Client: My target is the bacterial Stage V sporulation protein G.

Target sequence: MNGMLCVTVCLVGRRLLEGEEEAMKVTEVRIRLSRGTGRLKPYCSVTFDDMFVVREIRLIEGTNGYFLAMPSKKIEDRCPYCSAKNQLRSRYCSSCGKQLQPRAHQSNESGETKFFADICHPIKAECRQMIHDIVIAAYKKECALAETMDADYTPKEIWTLKELANSVRHEKISEPPPDEDSSKKEYDIP

Starting binder: DPAREDFEEFKKIFERMMDNDEDIDEIEEMLYIIQSYSKEGGIDSEIFRDVQNAFMDFLDERERRQ

Predicted complex (target, then binder):
């Protein structure tokens, strides 16, 4: 095993290590600040590799940090009279009109007590963390715009990976490569 | 415990929203937030069930006032 970590370094006039795969990336975040009290944060959207978008991600701000909730739908149950599906909070069946009994008190013993279920979610922790970090970076930048411009605030909303990259980078003391396209993709570690 | 602290704070807001008879959709959004913290913070499922039951009781009471 000889230098399999150093793809970019291997391009520096040396024999190239092949077979490196690019990991999935968030390339764009769309986020809009909520109006009013701000207790409920706005929905955001995340675009992967400029090719696939996940909408309806909820940013939640607690006293002790931020949490992302994935897109979700309300859990439904069947009307005992006509079998049509209704949300758990429904008082009357939307299909037959009969009165429904509250169902939240009768969660099954297999542990399903949820009102909401995710439509999609990251499978790997790295993906969840990546989405978390970049959405929060975008949120903070949008908030900074709102603070700076105050009454003149015009939402930017759409933030690219390039615009957010410095905010999510956690170290690598290596100097950024020189700008422009002297960039021979040789990202030096030391 | 930070997650339990956030859960309790959102629960208080949720209860106040019900007491103030705020919009049902906004109260339900707060329930969603509380559920999210319950999952991540390891909150006892019985405690979260009580929160859900309080919401259903609120809906029943609001219906009776109509």
């Amino acid at each position: 095993m000889n230098g399999m970590l150093c793809v970019t370094v291997c391009l520096v006039g040396r024999r190239l290590l092949e077979g490196e795969e690019e990991a999935m990336k968030v390339t764009e975040v769309r986020i809009r600040l909520s109006r009013g009290t701000g207790r409920l944060k706005p929905y955001c959207s995340v675009t992967f590799d400029d090719m696939f978008v996940v909408r309806e991600i909820r940013l939640i701000e607690g006293t002790n940090g931020y949490f992302l909730a994935m897109p979700s739908k309300k859990i439904e149950d069947r009307c005992p009279y006509c079998s049509a599906k209704n949300q758990l909070r429904s008082r009357y069946c939307s299909s037959c009109g009969k009165q429904l009994q509250p169902r939240a008190h009768q969660s099954n013993e297999s542990g399903e007590t949820k009102f909401f279920a995710d439509i999609c979610h990251p499978i790997k922790a790295e993906c969840r963390q990546m989405i978390h970090d970049i959405v929060i970076a975008a949120y903070k930048k949008e908030c900074a715009l709102a603070e700076t411009m105050d009454a003149d605030y015009t939402p930017k909303e759409i933030w690219t990976l390039k615009e957010l990259a410095n905010s999510v980078r956690h170290e690598k003391i290596s100097e950024p490569p020189p700008d422009e396209d002297s960039s021979k993709k040789e990202y030096d570690i030391p | 415990d930070p997650a339990r602290e956030d859960f309790e704070e959102f629960k208080k807001i949720f209860e106040r929203m019900m007491d103030n008879d705020e919009d049902i959709d906004e109260i339900e959004e707060m329930l969603y937030i509380i559920q999210s913290y319950s999952k991540e913070g390891g909150i006892d499922s019985e405690i979260f069930r009580d929160v859900q039951n309080a919401f259903m009781d609120f809906l029943d009471e609001r219906e009776r006032r109509q």

Consultant: Every structure and outcome here is a computer prediction, unconfirmed by experiment.

Client: The first trial is p.Glu28Asn/p.Phe48Leu/p.Leu59Ile. What do those binder residues touch?

Consultant: Glu28 forms salt bridges with target Lys74 and Arg89 and rests against Phe116. Leu59 also meets Arg89, while Phe48 has no steady partner. Computed binding goes down, and no reliable pose emerges. Losing the acid between basic side chains is a plausible cause, though the swaps come together. The starting design stays.

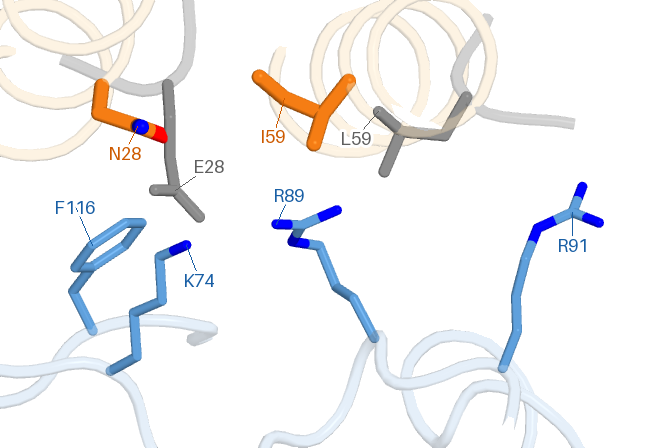
Binder p.Glu28Asn/p.Leu59Ile near target Lys74, Arg89, Arg91 and Phe116, with old side chains gray, new ones orange and target residues blue. In every panel, a dashed line is a polar contact in that particular model; the discussion ignores those that don't recur across predictions.

Client: What about p.Tyr32Phe/p.Glu63Ala?

Consultant: Tyr32 lies against target Arg58, Ala69, Ser72 and Phe116 and hydrogen-bonds to the Met70 backbone. Glu63 pairs with Arg91. Computed binding goes up, making this the best design so far. Phe32 keeps the packing without the hydrogen bond, and Ala63 still touches Arg91. Binder Lys39 also stops crowding the like-charged target Lys114, which may help, but neither swap can be credited alone.

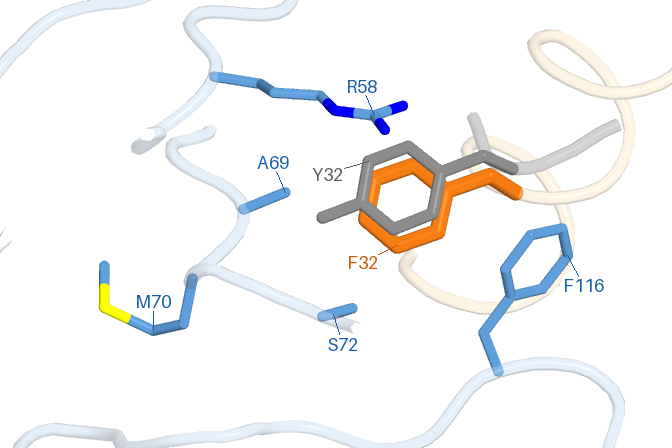
Binder p.Tyr32Phe among target Arg58, Ala69, Met70, Ser72 and Phe116.

Client: And p.Glu29Ala/p.Gln35Phe/p.Ala63Glu on top of that?

Consultant: Glu29 touches target Leu40 and forms a salt bridge with Arg58, Gln35 hydrogen-bonds to the Phe116 backbone, and Ala63 meets Arg91. The set is computed to be unfavorable and is dropped. Glu63 regains its salt bridge, but Ala29 only grazes Leu40, and Phe35 leans on Phe116 with no hydrogen bond. Those polar losses may outweigh the gain.

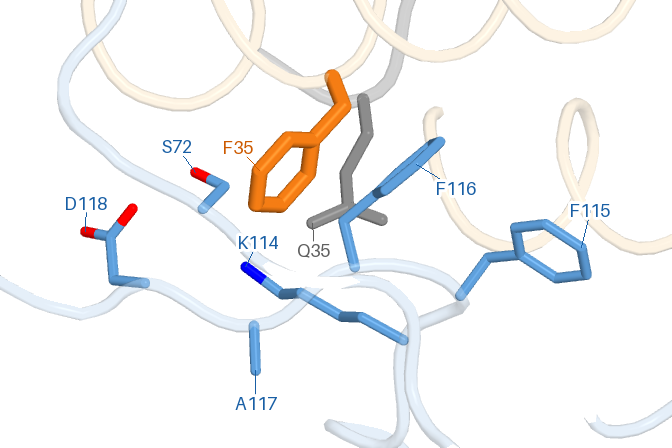
Binder p.Gln35Phe near target Ser72, Phe115, Phe116 and Asp118.

Client: How does p.Phe10Asp/p.Glu28Asp/p.Ile33Val fare?

Consultant: Phe10 covers target Gly62, Glu28 bridges Lys74 and Arg89, and Ile33 sits against Leu40 and Ile60. Computed binding goes down sharply, leaving no trustworthy pose. Aspartate keeps the charge at 28 but may fall short of its partners, and the other swaps remove hydrophobic surface.

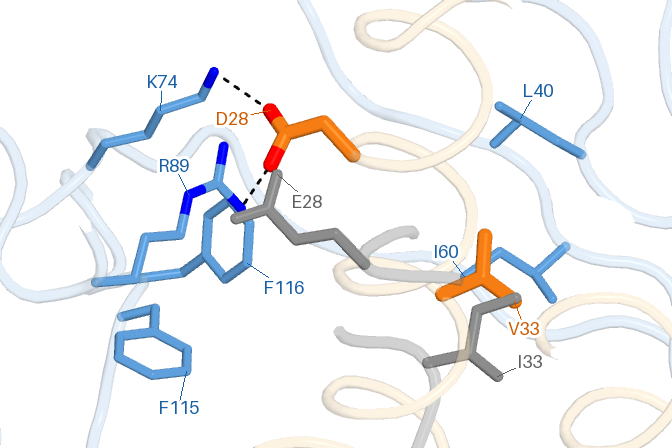
Binder p.Glu28Asp/p.Ile33Val near target Leu40, Ile60, Lys74 and Arg89.

Client: What happens with p.Glu9Arg/p.Glu28Asp/p.Phe32Leu?

Consultant: Glu9 hydrogen-bonds to target Thr63, Glu28 holds Lys74 and Arg89, and Phe32 nestles among Arg58, Ala69, Ser72 and Phe116. This is computed to be strongly unfavorable, and the binder's placement is uncertain. The shorter acid is again a suspect, as are the charge reversal and the missing ring.

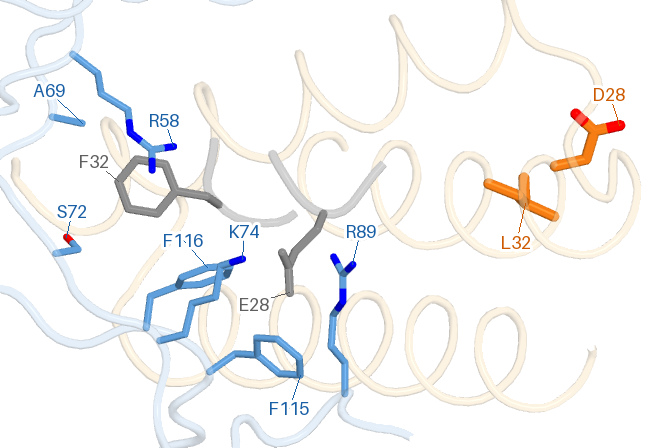
Binder p.Glu28Asp/p.Phe32Leu, laid onto the earlier design's pose, near target Arg58, Lys74, Arg89 and Phe116.

Client: Next is p.Pro2Ala/p.Glu5Arg/p.Glu28Val.

Consultant: Pro2 touches target Asn64, Glu5 hydrogen-bonds to it, and Glu28 has its salt bridges to Lys74 and Arg89. Computed binding goes down a long way, with no dependable pose. Valine cannot pair with a positive charge and is a poor helix former, either of which could contribute.

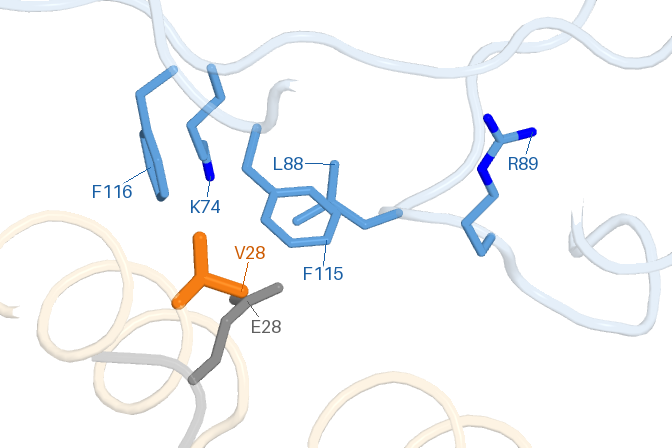
Binder p.Glu28Val near target Lys74, Leu88, Arg89, Phe115 and Phe116.

Client: And p.Glu28Asp/p.Ile33Trp?

Consultant: Glu28 reaches target Lys74 and Arg89, while Ile33 contacts Leu40 and Ile60. The pair is computed to be highly unfavorable, and the pose is unresolved. Tryptophan may be too bulky there, but Asp28 accompanies both the smaller and the larger replacement at 33, so that position's size preference remains unknown.

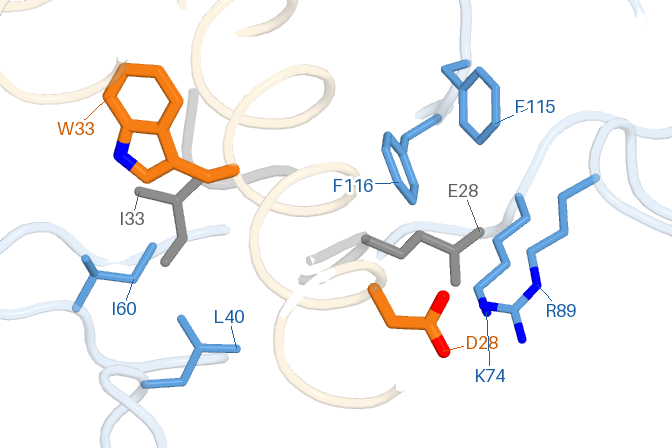
Binder p.Glu28Asp/p.Ile33Trp, laid onto the earlier design's pose, near target Leu40, Ile60, Lys74 and Arg89.

Client: What does p.Leu31Phe/p.Lys39Arg/p.Gln52Glu do?

Consultant: In the best design so far, Leu31 lies on target Phe115 and Phe116, Lys39 pairs with Asp118, and Gln52 touches Phe115 and hydrogen-bonds to its backbone. Computed binding goes down. Phe31 and Arg39 keep the old contacts, whereas Glu52 merely brushes Thr113. That points to position 52, perhaps because glutamate cannot donate a hydrogen bond as glutamine's amide can.

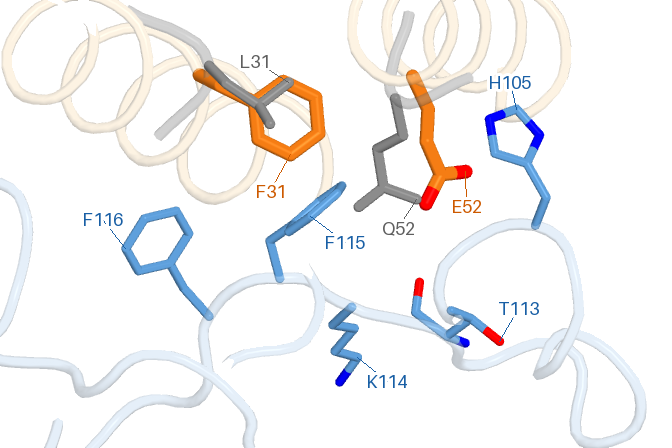
Binder p.Gln52Glu/p.Leu31Phe near target Thr113, Lys114, Phe115 and Phe116.

Client: How about p.Glu29Gln/p.Phe32Tyr?

Consultant: Glu29 meets target Leu40 and pairs with Arg58, and Phe32 touches Arg58, Ala69, Ser72 and Phe116. The combination is computed to be unfavorable. The pose shifts, with Gln29 offering Arg58 only a hydrogen bond, and Tyr32 regaining the Met70 backbone but leaving Arg58. The neutralized acid, the added hydroxyl or both could be responsible.

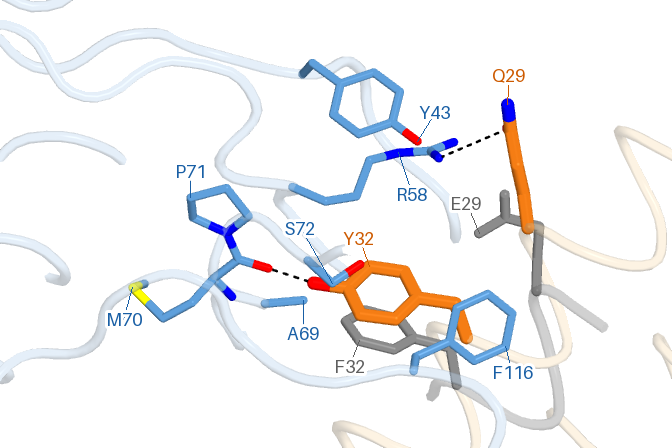
Binder p.Phe32Tyr/p.Glu29Gln near target Arg58, Ala69, Met70, Ser72 and Phe116.

Client: What comes of p.Glu26Leu/p.Glu29Ile?

Consultant: Glu26 has no consistent partner, while Glu29 contacts target Leu40 and Arg58. Computed binding goes down steeply, and the prediction finds no convincing pose. Removing acids beside a basic stretch of the target probably hurts, which fits the results with alanine and glutamine at 29.

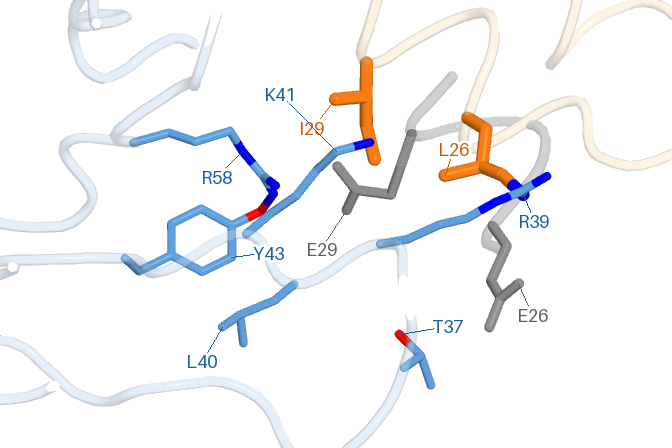
Binder p.Glu29Ile/p.Glu26Leu near target Arg39, Leu40, Lys41 and Arg58.

Client: And p.Glu9Asn/p.Asp25His/p.Glu26Asp?

Consultant: Glu9 hydrogen-bonds to target Thr63, Asp25 forms a salt bridge with Arg89, and Glu26 makes no lasting contact. These swaps are computed to be very unfavorable, with no pose clear enough to read. Histidine cannot supply the negative charge Arg89 had, and asparagine may be too short for Thr63.

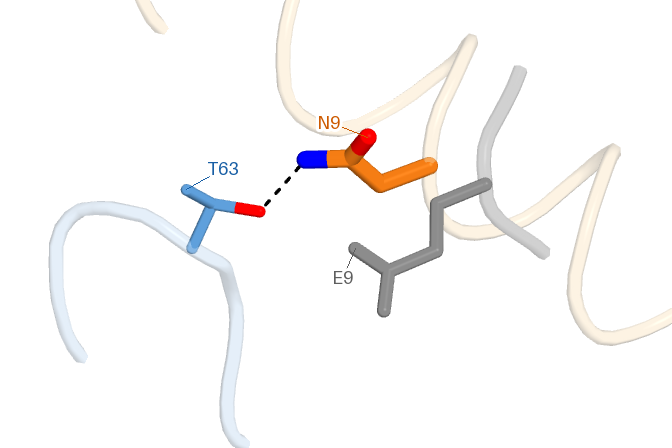
Binder p.Glu9Asn beside target Thr63.

Client: Now p.Glu29Ile/p.Glu40Ile/p.Ser45Gln.

Consultant: Glu29 engages target Leu40 and Arg58, Glu40 rests on Phe67, and Ser45 has no regular partner. Computed binding goes down heavily, and the placement is again unreliable. Ile29 is common to this and an earlier large drop, making it a suspect, though each trial also removes another acid.

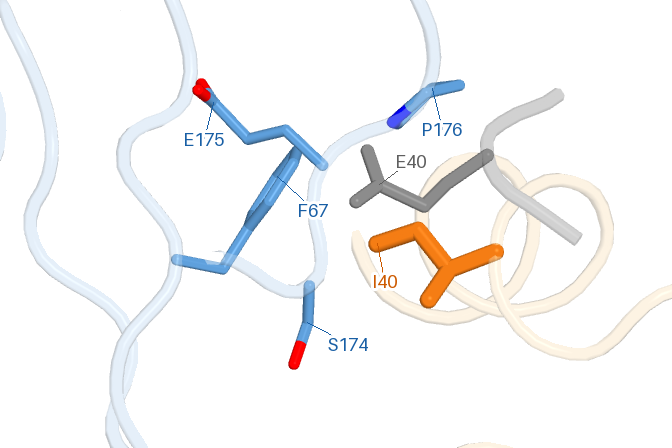
Binder p.Glu40Ile near target Phe67, Ser174, Glu175 and Pro176.

Client: What about p.Phe10Tyr/p.Glu28Lys/p.Phe48Ala?

Consultant: Phe10 lies over target Gly62, Glu28 pairs with Lys74 and Arg89, and Phe48 skims Thr113. The result is computed to be severely unfavorable, without a credible pose. Lys28 would bring a positive charge to an already positive site, and losing Phe48's ring might loosen the binder's own fold.

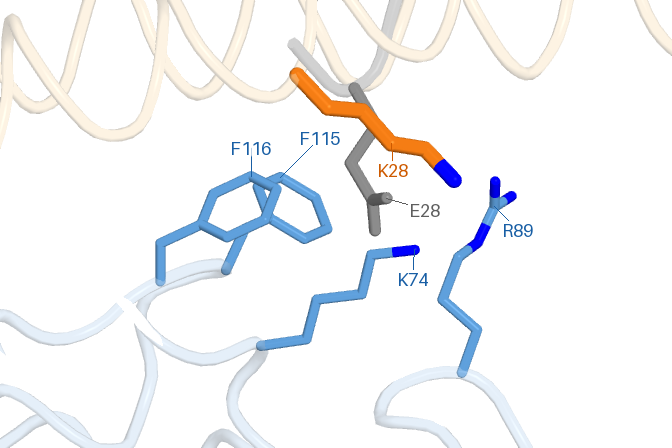
Binder p.Glu28Lys near target Lys74, Arg89, Phe115 and Phe116.

Client: How does p.Gln35Tyr/p.Arg49Gln/p.Met56His turn out?

Consultant: Gln35 touches target Phe116 and hydrogen-bonds to its backbone, Arg49 grazes Thr113, and Met56 contacts Pro102, Arg103, Ala104 and Phe115. Computed binding goes up, so this becomes the best design so far. Tyr35 lies along Phe116 and Ala117 and hydrogen-bonds to Asp118's backbone and side chain, something the earlier phenylalanine could not do. Gln49 meets Glu112 and bonds to the Thr113 backbone, while His56 touches Arg103, Ala104 and Thr113. The new hydrogen bonds may explain the gain, but no swap is isolated.

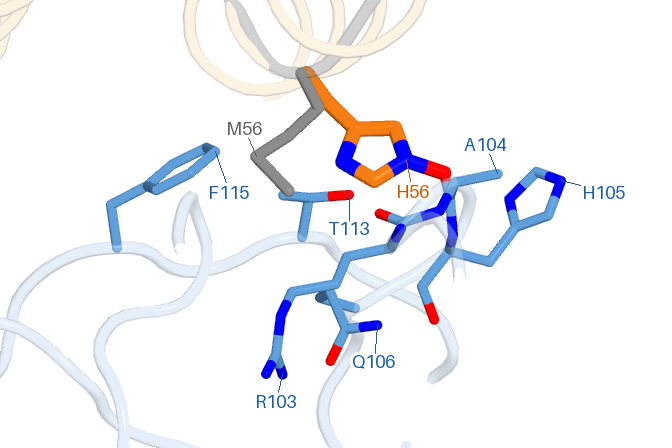
Binder p.Met56His, with the old binder laid onto the new pose, near target Arg103, Ala104, Thr113 and Phe115.

Client: From there, what does p.Gln52Tyr/p.His56Val/p.Gln66Trp do?

Consultant: Gln52 hydrogen-bonds to the backbone of target Thr113 and Phe115, His56 sits by Arg103, Ala104 and Thr113, and Gln66 bonds to Arg91. Computed binding goes down by a wide margin. The binder shifts, Tyr52 touches Leu88 and Phe115 without the backbone bonds, and neither Val56 nor Trp66 finds a steady partner. The third helix seems to lose its polar anchors.

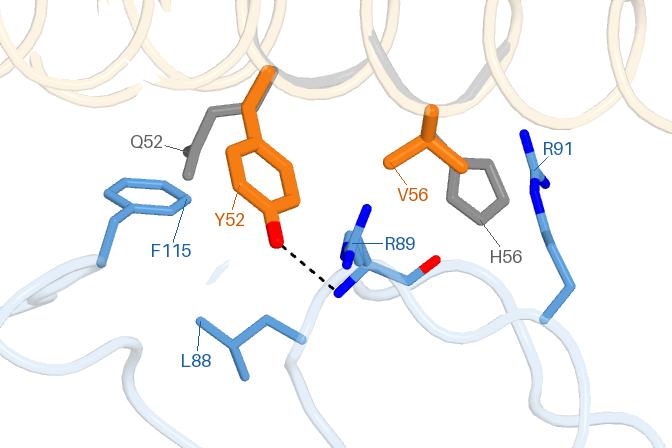
Binder p.Gln52Tyr/p.His56Val, with the old binder laid onto the new pose, near target Leu88, Arg89, Arg91 and Phe115.

Client: And p.Ile13Glu/p.Ile24Leu/p.Ser36Ala?

Consultant: Ile13 just brushes target Arg39, Ile24 touches Arg89, and Ser36 faces Phe67 and Ala69. The set is computed to be favorable and is carried forward. Leu24 and Ala36 keep the same partners and Glu13 has no steady one, so their contacts do not explain the gain. Alanine may suit that nonpolar patch, and all the new residues favor helices. Elsewhere, binder His56 gains a hydrogen bond to target Arg91 as Gln66 loses its own, and binder Asp57 pairs with target Arg103.

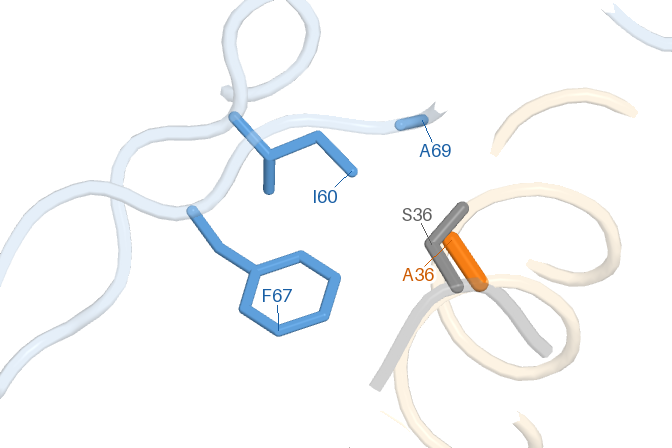
Binder p.Ser36Ala near target Ile60, Phe67 and Ala69.

Client: What is the effect of p.Asp6Glu/p.Phe48Leu?

Consultant: Asp6 sits against target Gly62 and hydrogen-bonds to the Thr63 and Asn64 backbone and the Asn64 side chain. Phe48 has no stable contact. Computed binding is essentially unchanged, and the swaps are not kept. Glu6 retains the backbone bonds, which may be what matters, and Leu48 also stays clear of the target. This suggests Leu48 was not the main trouble in the first trial.

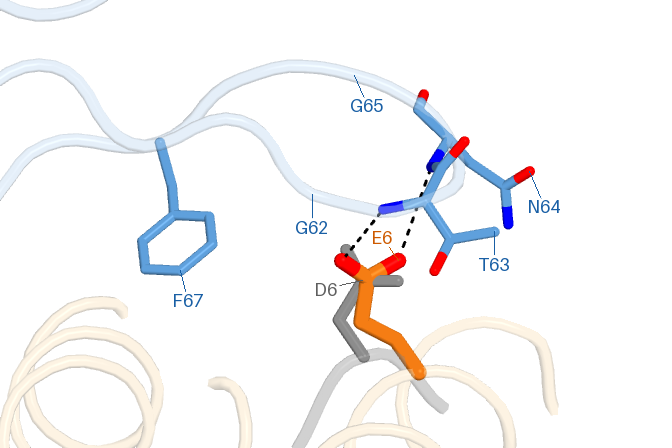
Binder p.Asp6Glu near target Gly62, Thr63, Asn64, Gly65 and Phe67.

Client: How about p.Tyr35Lys/p.Gln52Ile/p.Asp57Glu?

Consultant: Tyr35 lies on target Phe116 and Ala117 and hydrogen-bonds to Asp118, Gln52 holds the Thr113 and Phe115 backbone, and Asp57 pairs with Arg103. Computed binding goes down greatly. Lys35 makes a salt bridge with Asp118 but gives up Ala117 and the backbone bond. Ile52 only leans on Thr113 and Lys114, and Glu57 loses Arg103. The new charge pair apparently cannot make up for these losses.

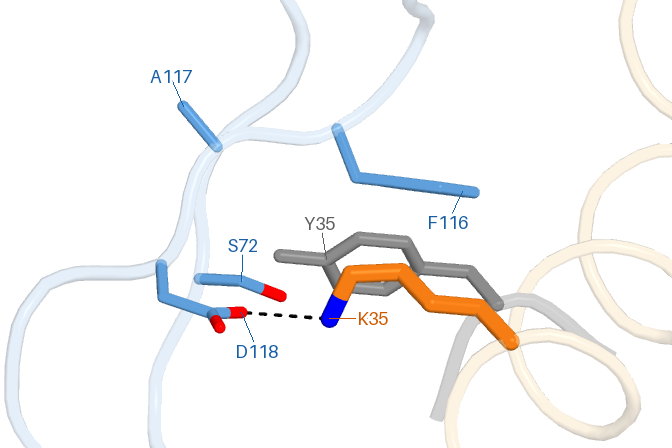
Binder p.Tyr35Lys near target Ser72, Phe116, Ala117 and Asp118.

Client: Which design is best overall?

Consultant: The one carrying p.Ile13Glu/p.Ile24Leu/p.Tyr32Phe/p.Gln35Tyr/p.Ser36Ala/p.Arg49Gln/p.Met56His/p.Glu63Ala. Its computed binding is far above the starting design's, and its interface is predicted with confidence.

Final binder: DPAREDFEEFKKEFERMMDNDEDLDEIEEMLFIIYAYSKEGGIDSEIFQDVQNAFHDFLDERARRQ

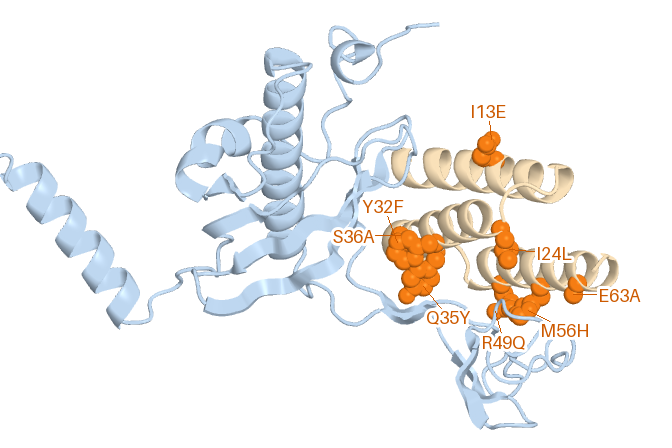
The whole final complex, with the target pale blue, the binder pale orange and side chains that differ from the start as orange spheres.

Client: So what does this target want from a binder?

Consultant: The predictions favor acids facing its basic residues, although every trial combines swaps, so each position's role is inferred. The clearest case is binder Glu28 between target Lys74 and Arg89, since every variant replacing it, even with aspartate, loses its pose. Binder Asp25, Asp57 and Asp60 pair with target Arg89, Arg103 and Arg91, respectively. Glu29 is also favored, though it ends up touching only target Leu40.

They also favor a nonpolar face on the binder's second helix, with Leu31, Phe32, Ile33 and Ala36 covering target Leu40, Ile60, Phe67, Ala69, Phe115 and Phe116. Around it, binder side chains hydrogen-bond to exposed target backbone: an acid at 6 to Thr63 and Asn64, Tyr35 to Asp118, Gln49 to Thr113, and Gln52 to Thr113 and Phe115.

The predictions argue against shortening Glu28, neutralizing or reversing the interface acids, and replacing Gln52 or Tyr35 with side chains that give up those backbone bonds.